# Case Study: A Nanobody Against an HPA2-Type Histone Acetyltransferase

The target is "Histone acetyltransferase HPA2 and related acetyltransferase", possibly one domain of the full protein.

Target sequence: MSTYYFVAASERFLTHTDRLEEVFQERLYNYSRAGKPIDFWLVKNPKFLQLDTFQLMISAIPSPTASIISTDEKFIEFLKLRLEFVVKGTFESKNSNSHAILTSIE

Starting design, a nanobody, with residues numbered sequentially along each chain shown: EVQLVESGGGLVQPGGSLRLSCTASGMISDDDTMGWYRQAPGNQRELAATIIRSYFKYYADSVKGRFTISRDKNTVYLQMNSLKPEDTAVYYCHLNKLDSGFEPGTYWGQGTQVTVSS

Modelled complex:
Amino acid sequence: MSTYYFVAASERFLTHTDRLEEVFQERLYNYSRAGKPIDFWLVKNPKFLQLDTFQLMISAIPSPTASIISTDEKFIEFLKLRLEFVVKGTFESKNSNSHAILTSIE
Amino acid sequence: EVQLVESGGGLVQPGGSLRLSCTASGMISDDDTMGWYRQAPGNQRELAATIIRSYFKYYADSVKGRFTISRDKNTVYLQMNSLKPEDTAVYYCHLNKLDSGFEPGTYWGQGTQVTVSS
């Protein structure tokens, strides 16, 4: 069982905001210096946001949605502070059956 | 299960070019992140370049303007131009796989040596 942290917003917002590019550049610069493996993903139209448990959370987000997912809770907390108009959440992944939920629909 | 096969390294003179490629076996998607790390002798492994969703690209300051990362499905490429002696390192293909029915995780190639020497 793995815990994933995420922020979500419309795909248009996430892929067109200069703020995200700045955050990614800053984060990856630190990873480069530390030699740290990348531990986050940008997922368009993630399947798990279709679950009933997330319907209220995303009800005000224009479709299609997108999400930045990470195993690093502090990174996702930082994203919530740096990005406007995102929602933040947590997803508990169970073993092999969870694979179909985190990835993009298309 | 997932294996990364790298190629394209070698010995080249300063100012030369090399093109690295790395192909992942198995099922990977655009959600998975691929990139290149490098490690010179005695140094910590560093992220040289990565590509997210086929369009967001990061380059370390030391290679920016000289290296170009690209991806076509399961294969990631690193075009290295204007090579310098300080680019000498073992280059490792990196795959950070999002859980898609195959265990999520970090996968590394075995490394390919790049040597820039006159």

Both the structures and the binding outcomes described here were computed, not measured in any assay.

## 1. Positions 31 and 56

With D to N at position 31 and F to W at position 56 introduced, the predicted affinity of the binder for the target fell. D31, in the first binding loop (CDR1), had packed on the target's V43 and T103 and hydrogen-bonded to S104, through both that residue's backbone and its side chain. N31 kept V43 and the side-chain bond but lost the other two contacts. In CDR2, F56 had packed on E21, F24 and Q25; W56 exchanged Q25 for T15. The binder's Y55 also gained a hydrogen bond to K44. The thinner contacts around T103 and S104 may have contributed, but the two mutations were not separated. The starting design remained the running best.

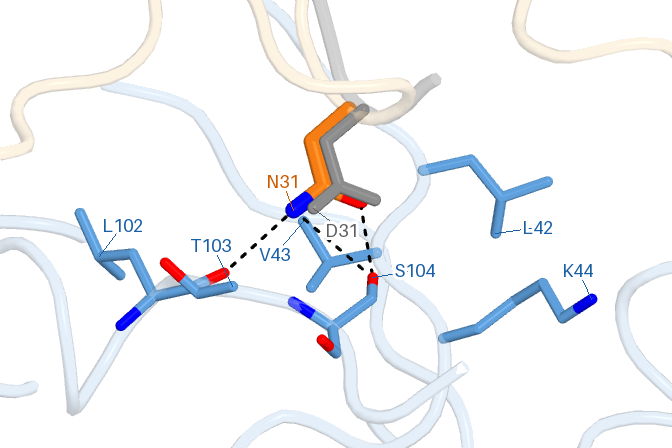
D to N at position 31, near the target's V43, T103 and S104, with the old side chain in gray, the new one in orange and the target's residues in blue. Each close-up shows one of several predicted models, with close polar atoms joined by dashes; a bond that most other predictions lack is treated as absent in the text.

## 2. Positions 31, 52 and 53

The variant with D to I at position 31, I to G at position 52 and R to S at position 53 behaved as a severely compromised binder in the predictions. In the running best, D31 made its polar contacts with S104, I52 packed on the target's F24 and F40, and R53 lay along L42 and K44, its positive charge close to that of K44. The model could not place the new design with confidence, so no replacement contacts can be read. A plausible reason is that I31 could not supply the polar contacts of D31, while G52 had no side chain to fill the space beside F24 and F40. The share of each mutation is unknown, and none was carried forward.

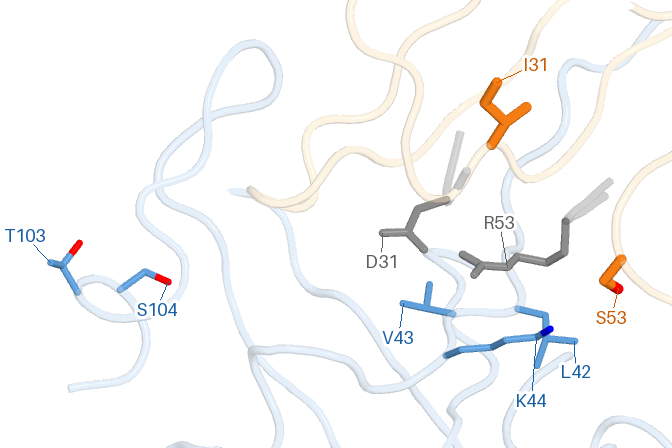
D to I at position 31 and R to S at position 53, near the target's V43, K44 and S104.

## 3. Positions 58, 101, 104 and 106

Scoring Y to H at position 58, G to H at position 101, P to T at position 104 and T to V at position 106 suggested poorer binding to the target. Y58, at the end of CDR2, had packed on the target's Q25, L28, Y29 and S32. H58 gained a hydrogen bond to Q25 but packed only on L28 and Y29. The three CDR3 positions had touched the target lightly at most; H101 now packed on S96, while T104 and V106 added little. Elsewhere, framework residue L47 lost its packing on L28 and its backbone hydrogen bond to S32. H is smaller and more polar than Y, so it probably covered this patch less well, though four mutations came together. The running best was unchanged.

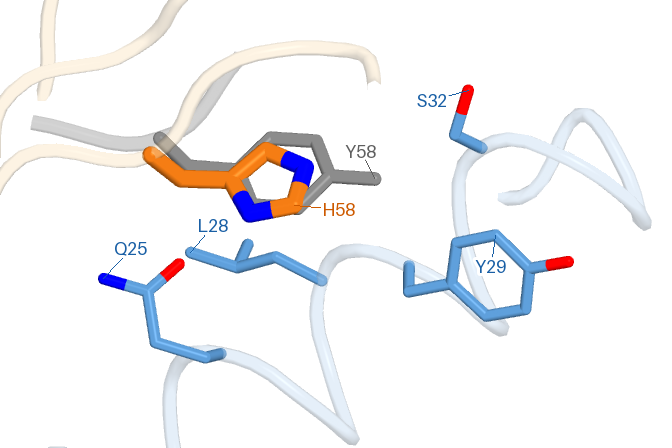
Y to H at position 58, near the target's Q25, L28, Y29 and S32.

## 4. Positions 31 and 55

D to N at position 31 and Y to V at position 55 were placed on the binder; predicted affinity roughly matched that of the running best. N31 again kept V43 and the bond to the S104 side chain while losing T103 and the S104 backbone. V55, in CDR2, packed on the target's T15 just as Y55 had. Around them, F56 reached L20 and L42 but left Q25, and L47 no longer packed on S32. These gains and losses may have offset one another. Neither mutation was kept, since the design offered no predicted advantage.

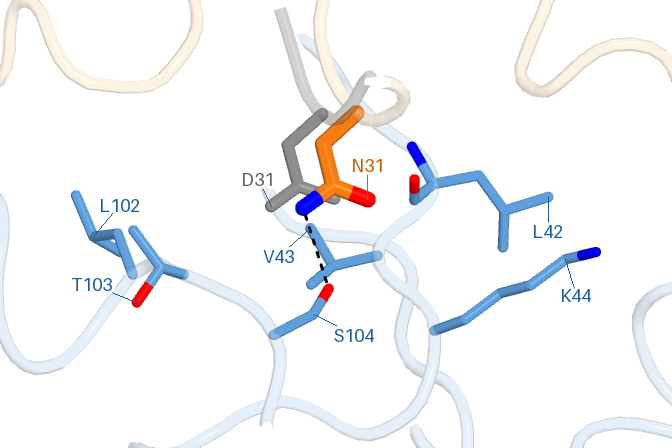
D to N at position 31, near the target's V43, K44, T103 and S104.

## 5. Positions 52 and 98

If I to V at position 52 and L to R at position 98 were made, binding of this binder to the target would probably be severely compromised. I52 had packed on the target's F24 and F40. L98, in CDR3, had packed on W41, L102 and T103. No reliable placement was predicted for the new design, so the fate of these contacts is unknown. The likelier problem is R98, which brought a positive charge and a long polar chain to a place where L had met mostly apolar surface. I to V is a milder change, but it was not tested alone. The running best stood.

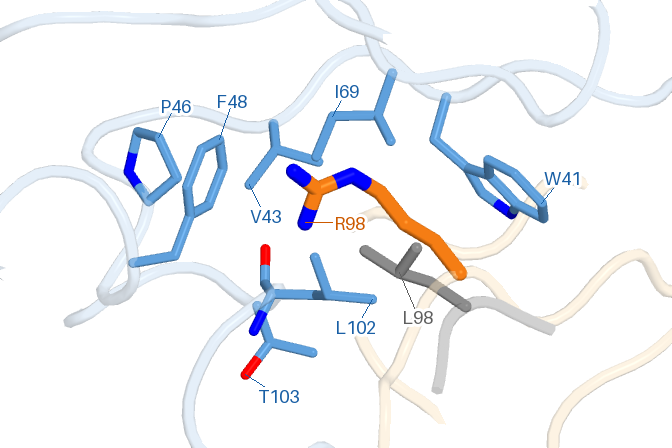
L to R at position 98, laid onto the earlier design's pose, near the target's W41, L102 and T103.

## 6. Positions 53 and 56

The variant with R to G at position 53 and F to W at position 56 was predicted to show stronger binding than the running best. G53 kept only a light touch on the target's L42, and the positive charge near K44 was gone. W56 spread much further than F56, packing on T15, H16, T17, L20, E21 and F24 and hydrogen-bonding to the backbone of L14. I52 also gained L28, while Y37, L47 and T50 each lost a contact. Relief of like-charge repulsion and the larger aromatic surface both fit the prediction. W56 had appeared in the first design without this benefit, so it cannot take the credit alone. Both mutations were carried forward into a new running best.

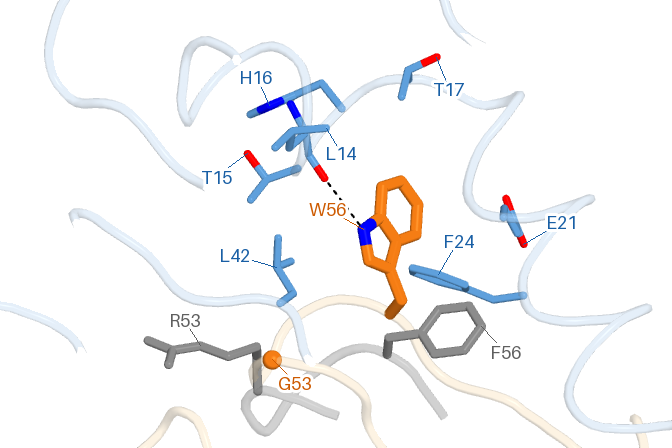
R to G at position 53 and F to W at position 56, near the target's L14, T15, H16, E21, F24 and L42.

## 7. Positions 55 and 58

With Y to Q at position 55 and Y to L at position 58 introduced, the predicted affinity of the binder for the target fell. Q55 kept the packing on T15 and the hydrogen bond to K44 that Y55 now made, and added L42. L58 held L28 and gained F24, but gave up Q25 and Y29. Nearby, I52 lost its packing on F24 and L28. New hydrogen bonds from the binder's T33 and Y37 to the target's backbone evidently did not compensate. L has no aromatic ring, which may explain the lost contact with Y29. The running best kept Y at both positions.

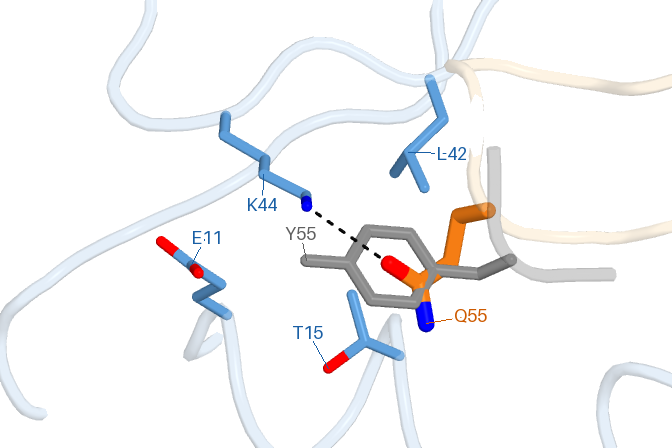
Y to Q at position 55, near the target's T15, L42 and K44.

## 8. Positions 31, 58, 98 and 99

The variant with D to V at position 31, Y to D at position 58, L to H at position 98 and D to Y at position 99 behaved as a severely compromised binder in the predictions. Before the change, D31 bonded to the backbone of S104, Y58 packed on Q25, L28 and Y29, L98 packed on W41 and L102, and D99 made polar contacts with S98 and H99. The new design had no trustworthy modelled placement. Its mutations put a charge beside L28 and a more polar ring beside W41 and L102, a poor match in polarity that may have mattered. With four mutations together, none can be singled out, and none was retained.

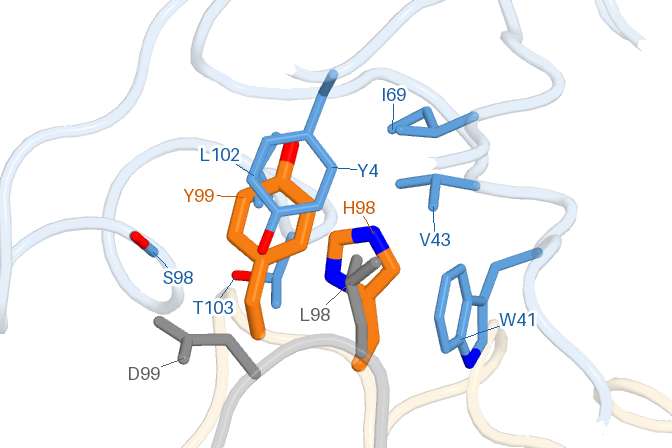
L to H at position 98 and D to Y at position 99, laid onto the earlier design's pose, near the target's W41, S98 and L102.

## 9. Positions 33, 55 and 102

Scoring T to N at position 33, Y to V at position 55 and F to Y at position 102 suggested better binding to the target. T33, in CDR1, had only brushed the target; N33 hydrogen-bonded to the backbone of F40. V55 gave up the contacts with K44 but kept T15 and added L42. Position 102 had no steady contact before or after. The binder's N96 also gained a hydrogen bond to the side chain of W41. The new polar contact from N33 is a reasonable explanation, though not an isolated one. All three mutations joined the running best.

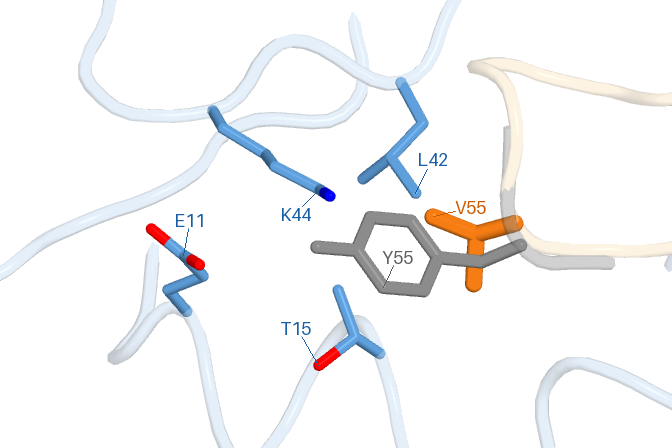
Y to V at position 55, near the target's T15, L42 and K44.

## 10. Positions 31, 50, 97 and 104

D to N at position 31, T to L at position 50, K to S at position 97 and P to A at position 104 were placed on the binder; predicted affinity increased relative to the running best. N31 kept V43 and now hydrogen-bonded to the backbones of K44 and L102 and to the side chain of S104. L50, in CDR2, packed on L28 and I38, which T50 had barely reached. S97 touched the target only lightly, and A104 not steadily. The binder's S29 gained a hydrogen bond to the backbone of L102. L offers more apolar surface than T, which suits L28 and I38. N31 had brought no predicted gain in two earlier designs, so its value may depend on its surroundings. All four mutations were carried forward.

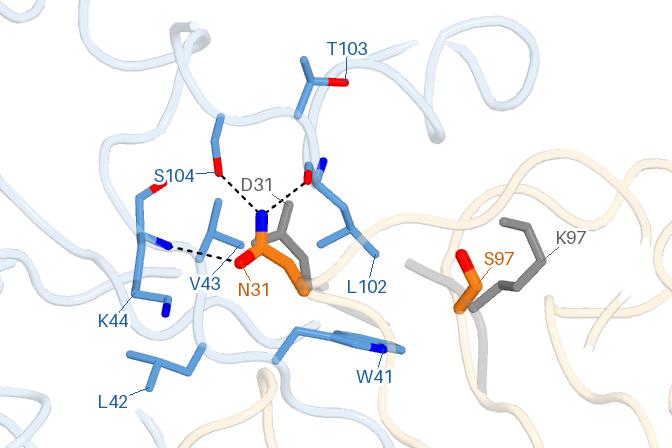
D to N at position 31 and K to S at position 97, near the target's W41, V43, K44, L102 and S104.

## 11. Positions 50, 58, 59 and 99

If L to V at position 50, Y to F at position 58, Y to I at position 59 and D to K at position 99 were made, binding of this binder to the target would probably be compromised. V50 still packed on L28 and I38, and F58 still packed on Q25, L28 and Y29. I59 lost the backbone hydrogen bond to Q25, though K57 gained one there. K99 had no steady contact. The binder shifted in its modelled position, and the bonds from S29 and N31 to L102, and from N31 to S104, disappeared. Those polar losses fit the outcome, but the contacts do not show which mutation caused the shift. The running best stayed in place.

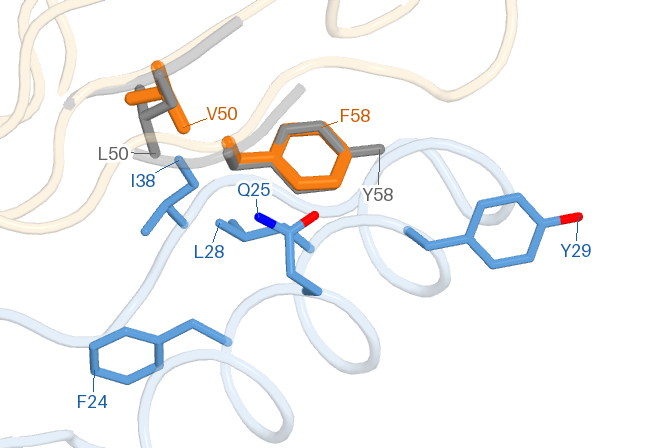
L to V at position 50 and Y to F at position 58, near the target's Q25, L28, Y29 and I38.

## 12. Positions 58, 96 and 97

The variant with Y to A at position 58, N to D at position 96 and S to T at position 97 was predicted to show weaker binding than the running best. A58 lost Y29, though it still met Q25 and L28. N96, in CDR3, had used its side chain to hydrogen-bond to the backbone of I38 and to the side chain of W41. D96 lost both bonds, keeping its packing on I38 and W41 and its own backbone's bond to W41. T97 changed little. The small A58 and the lost bonds at position 96 could each have contributed. No mutation was adopted.

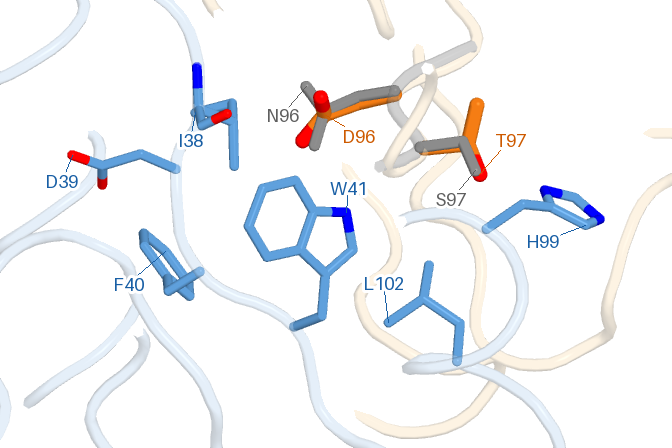
N to D at position 96 and S to T at position 97, near the target's I38, W41 and L102.

## 13. Positions 58, 59 and 98

With Y to W at position 58, Y to A at position 59 and L to I at position 98 introduced, the predicted affinity of the binder for the target held about steady. W58 kept Q25, L28 and Y29, added S32 and hydrogen-bonded to the backbone of Q25. A59 lost steady contact, while K57 and K64 gained bonds to Q25. I98 retained the packing on Y4, W41, S98, I101 and L102 but not the backbone bond to S98. I and L are similar in size and both apolar, consistent with the preserved packing. The running best was not replaced.

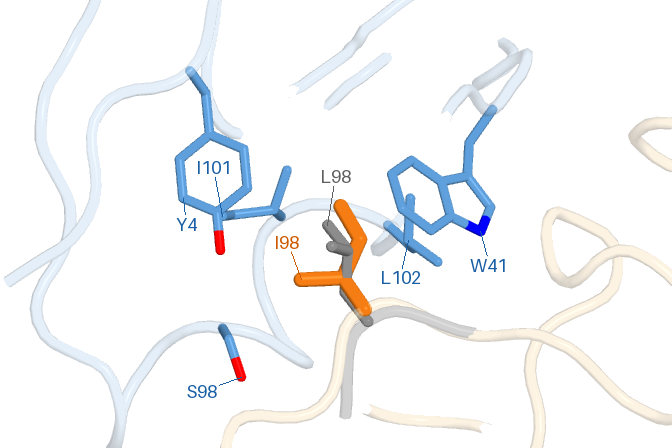
L to I at position 98, near the target's Y4, W41, S98, I101 and L102.

## 14. Positions 58 and 59

The variant with Y to F at position 58 and Y to F at position 59 behaved as a binder roughly equivalent to the running best in the predictions. F58 packed on Q25, L28 and Y29 exactly as Y58 had, and residue 59 kept its backbone hydrogen bond to Q25. Each mutation removed a hydroxyl group and left the aromatic ring, so the rings probably matter more here than the hydroxyls. Y remained at both positions in the running best.

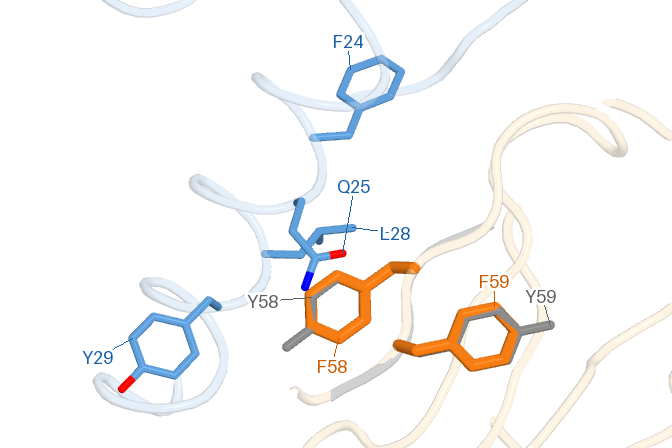
Y to F at positions 58 and 59, near the target's Q25, L28 and Y29.

## 15. Positions 58 and 96

Scoring Y to F at position 58 and N to D at position 96 suggested poorer binding to the target. F58 again preserved the contacts of Y58. D96 again lost the side-chain bonds to the I38 backbone and to W41, and framework residue Q44 lost its bond to the backbone of R33. Because F58 had been tolerated alongside F59, suspicion falls on D96, whose negative charge may suit this site less than the neutral amide of N. The running best kept N96.

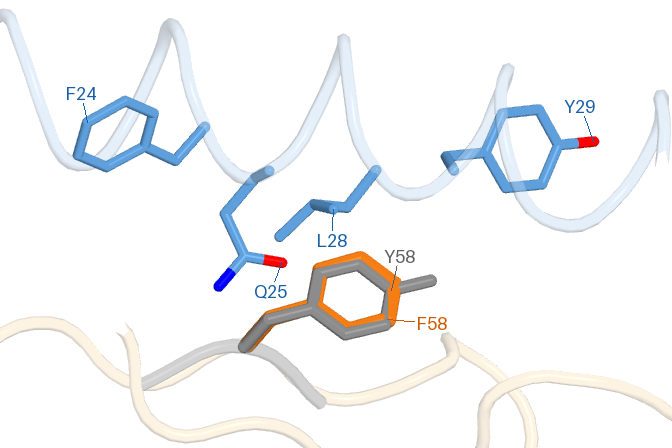
Y to F at position 58, near the target's F24, Q25, L28 and Y29.

## 16. Positions 58, 59 and 96

Y to V at position 58, Y to N at position 59 and N to F at position 96 were placed on the binder; predicted affinity decreased greatly relative to the running best. V58 reached F24, Q25 and L28 but not Y29. N59 preserved the backbone bond to Q25. F96 packed on P37 and I38, lost its packing on W41, and kept only its backbone's bond to that residue. F cannot replace the side-chain hydrogen bonds of N, a likely contributor alongside the loss of the ring at position 58. All three mutations were left behind.

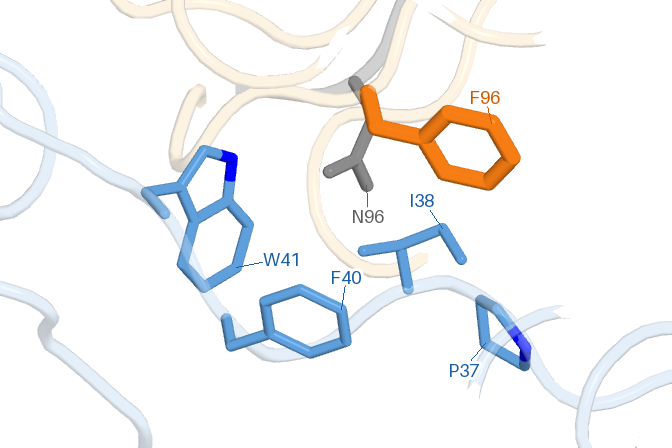
N to F at position 96, near the target's P37, I38 and W41.

## 17. Positions 58, 59, 96 and 99

If Y to W at position 58, Y to S at position 59, N to D at position 96 and D to E at position 99 were made, binding of this binder to the target would probably be compromised. W58 packed broadly, as before, and S59 had no steady contact. D96 lost its side-chain bonds and its packing on W41. E99 gained L102 and T103, but S29 and N31 lost their bonds to L102, and N31 its bond to S104. The loss of polar contacts fits the prediction, without assigning it to one mutation. The running best was unchanged.

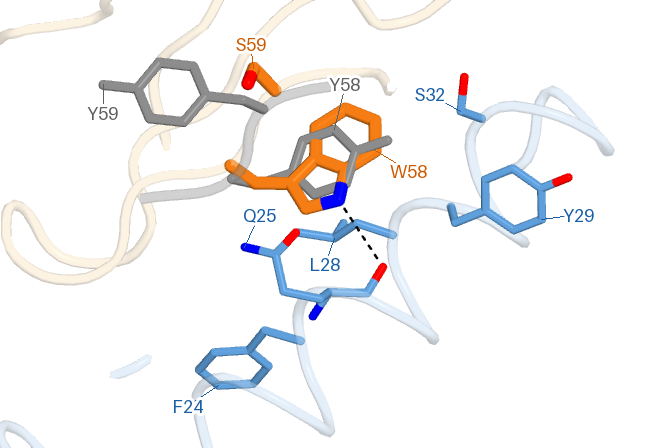
Y to W at position 58 and Y to S at position 59, near the target's Q25, L28, Y29 and S32.

## 18. Positions 29, 32 and 52

The variant with S to V at position 29, D to Y at position 32 and I to A at position 52 was predicted to show weaker binding than the running best. V29 exchanged a hydrogen bond to the L102 backbone for packing on L102, and Y32 packed there too. A52 barely touched F24 and L42, whereas I52 had packed on F24, L28 and F40. A is much smaller than I, so an underfilled apolar site is a likely contributor. None of the three was carried forward.

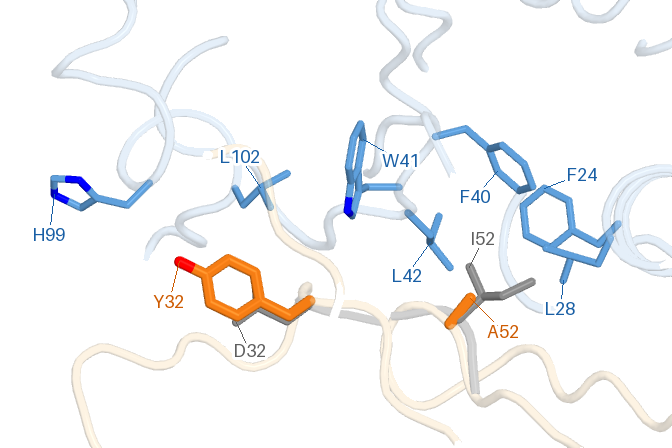
D to Y at position 32 and I to A at position 52, near the target's F24, L28, F40 and L102.

## The overall best

The design from section 10 remained the best overall, with predicted binding far stronger than that of the starting design.

Final sequence: EVQLVESGGGLVQPGGSLRLSCTASGMISDNDNMGWYRQAPGNQRELAALIIGSVWKYYADSVKGRFTISRDKNTVYLQMNSLKPEDTAVYYCHLNSLDSGYEAGTYWGQGTQVTVSS

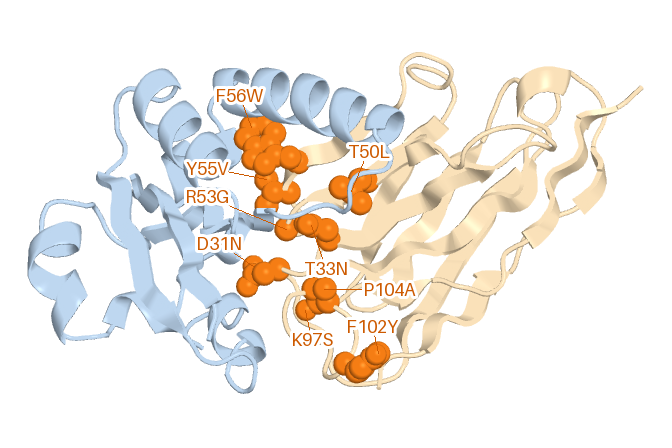
The whole final complex, with the target in pale blue, the binder in pale orange and the side chains that differ from the start as orange spheres.

## What this target wants from a binder

The predictions favor an apolar and aromatic CDR2 against the target's helical surface. Position 56 suits a broad W over T15 to F24, at least once R53 is gone. Position 58 favors an aromatic ring: F and W appeared in designs that held level, whereas H, L, A, V and D appeared only in those predicted to be weaker. Position 52 seems to need the bulk of I, and position 50 an apolar side chain such as L. V at position 55 was compatible with strong predicted binding.

In CDR3, N96 looks valuable for its side-chain bonds to I38 and W41; every design with D or F there was predicted to be weaker. Position 98 favors L or I, with R and H best avoided. In CDR1, N33 and N31 offer useful polar contacts, although the benefit of N31 varied with its companions.

The predictions advise against positive charge near K44, polar or charged groups against apolar surface, and small side chains at positions 52 and 58. Most mutations were tested in combination, so these preferences are inferences, not isolated effects.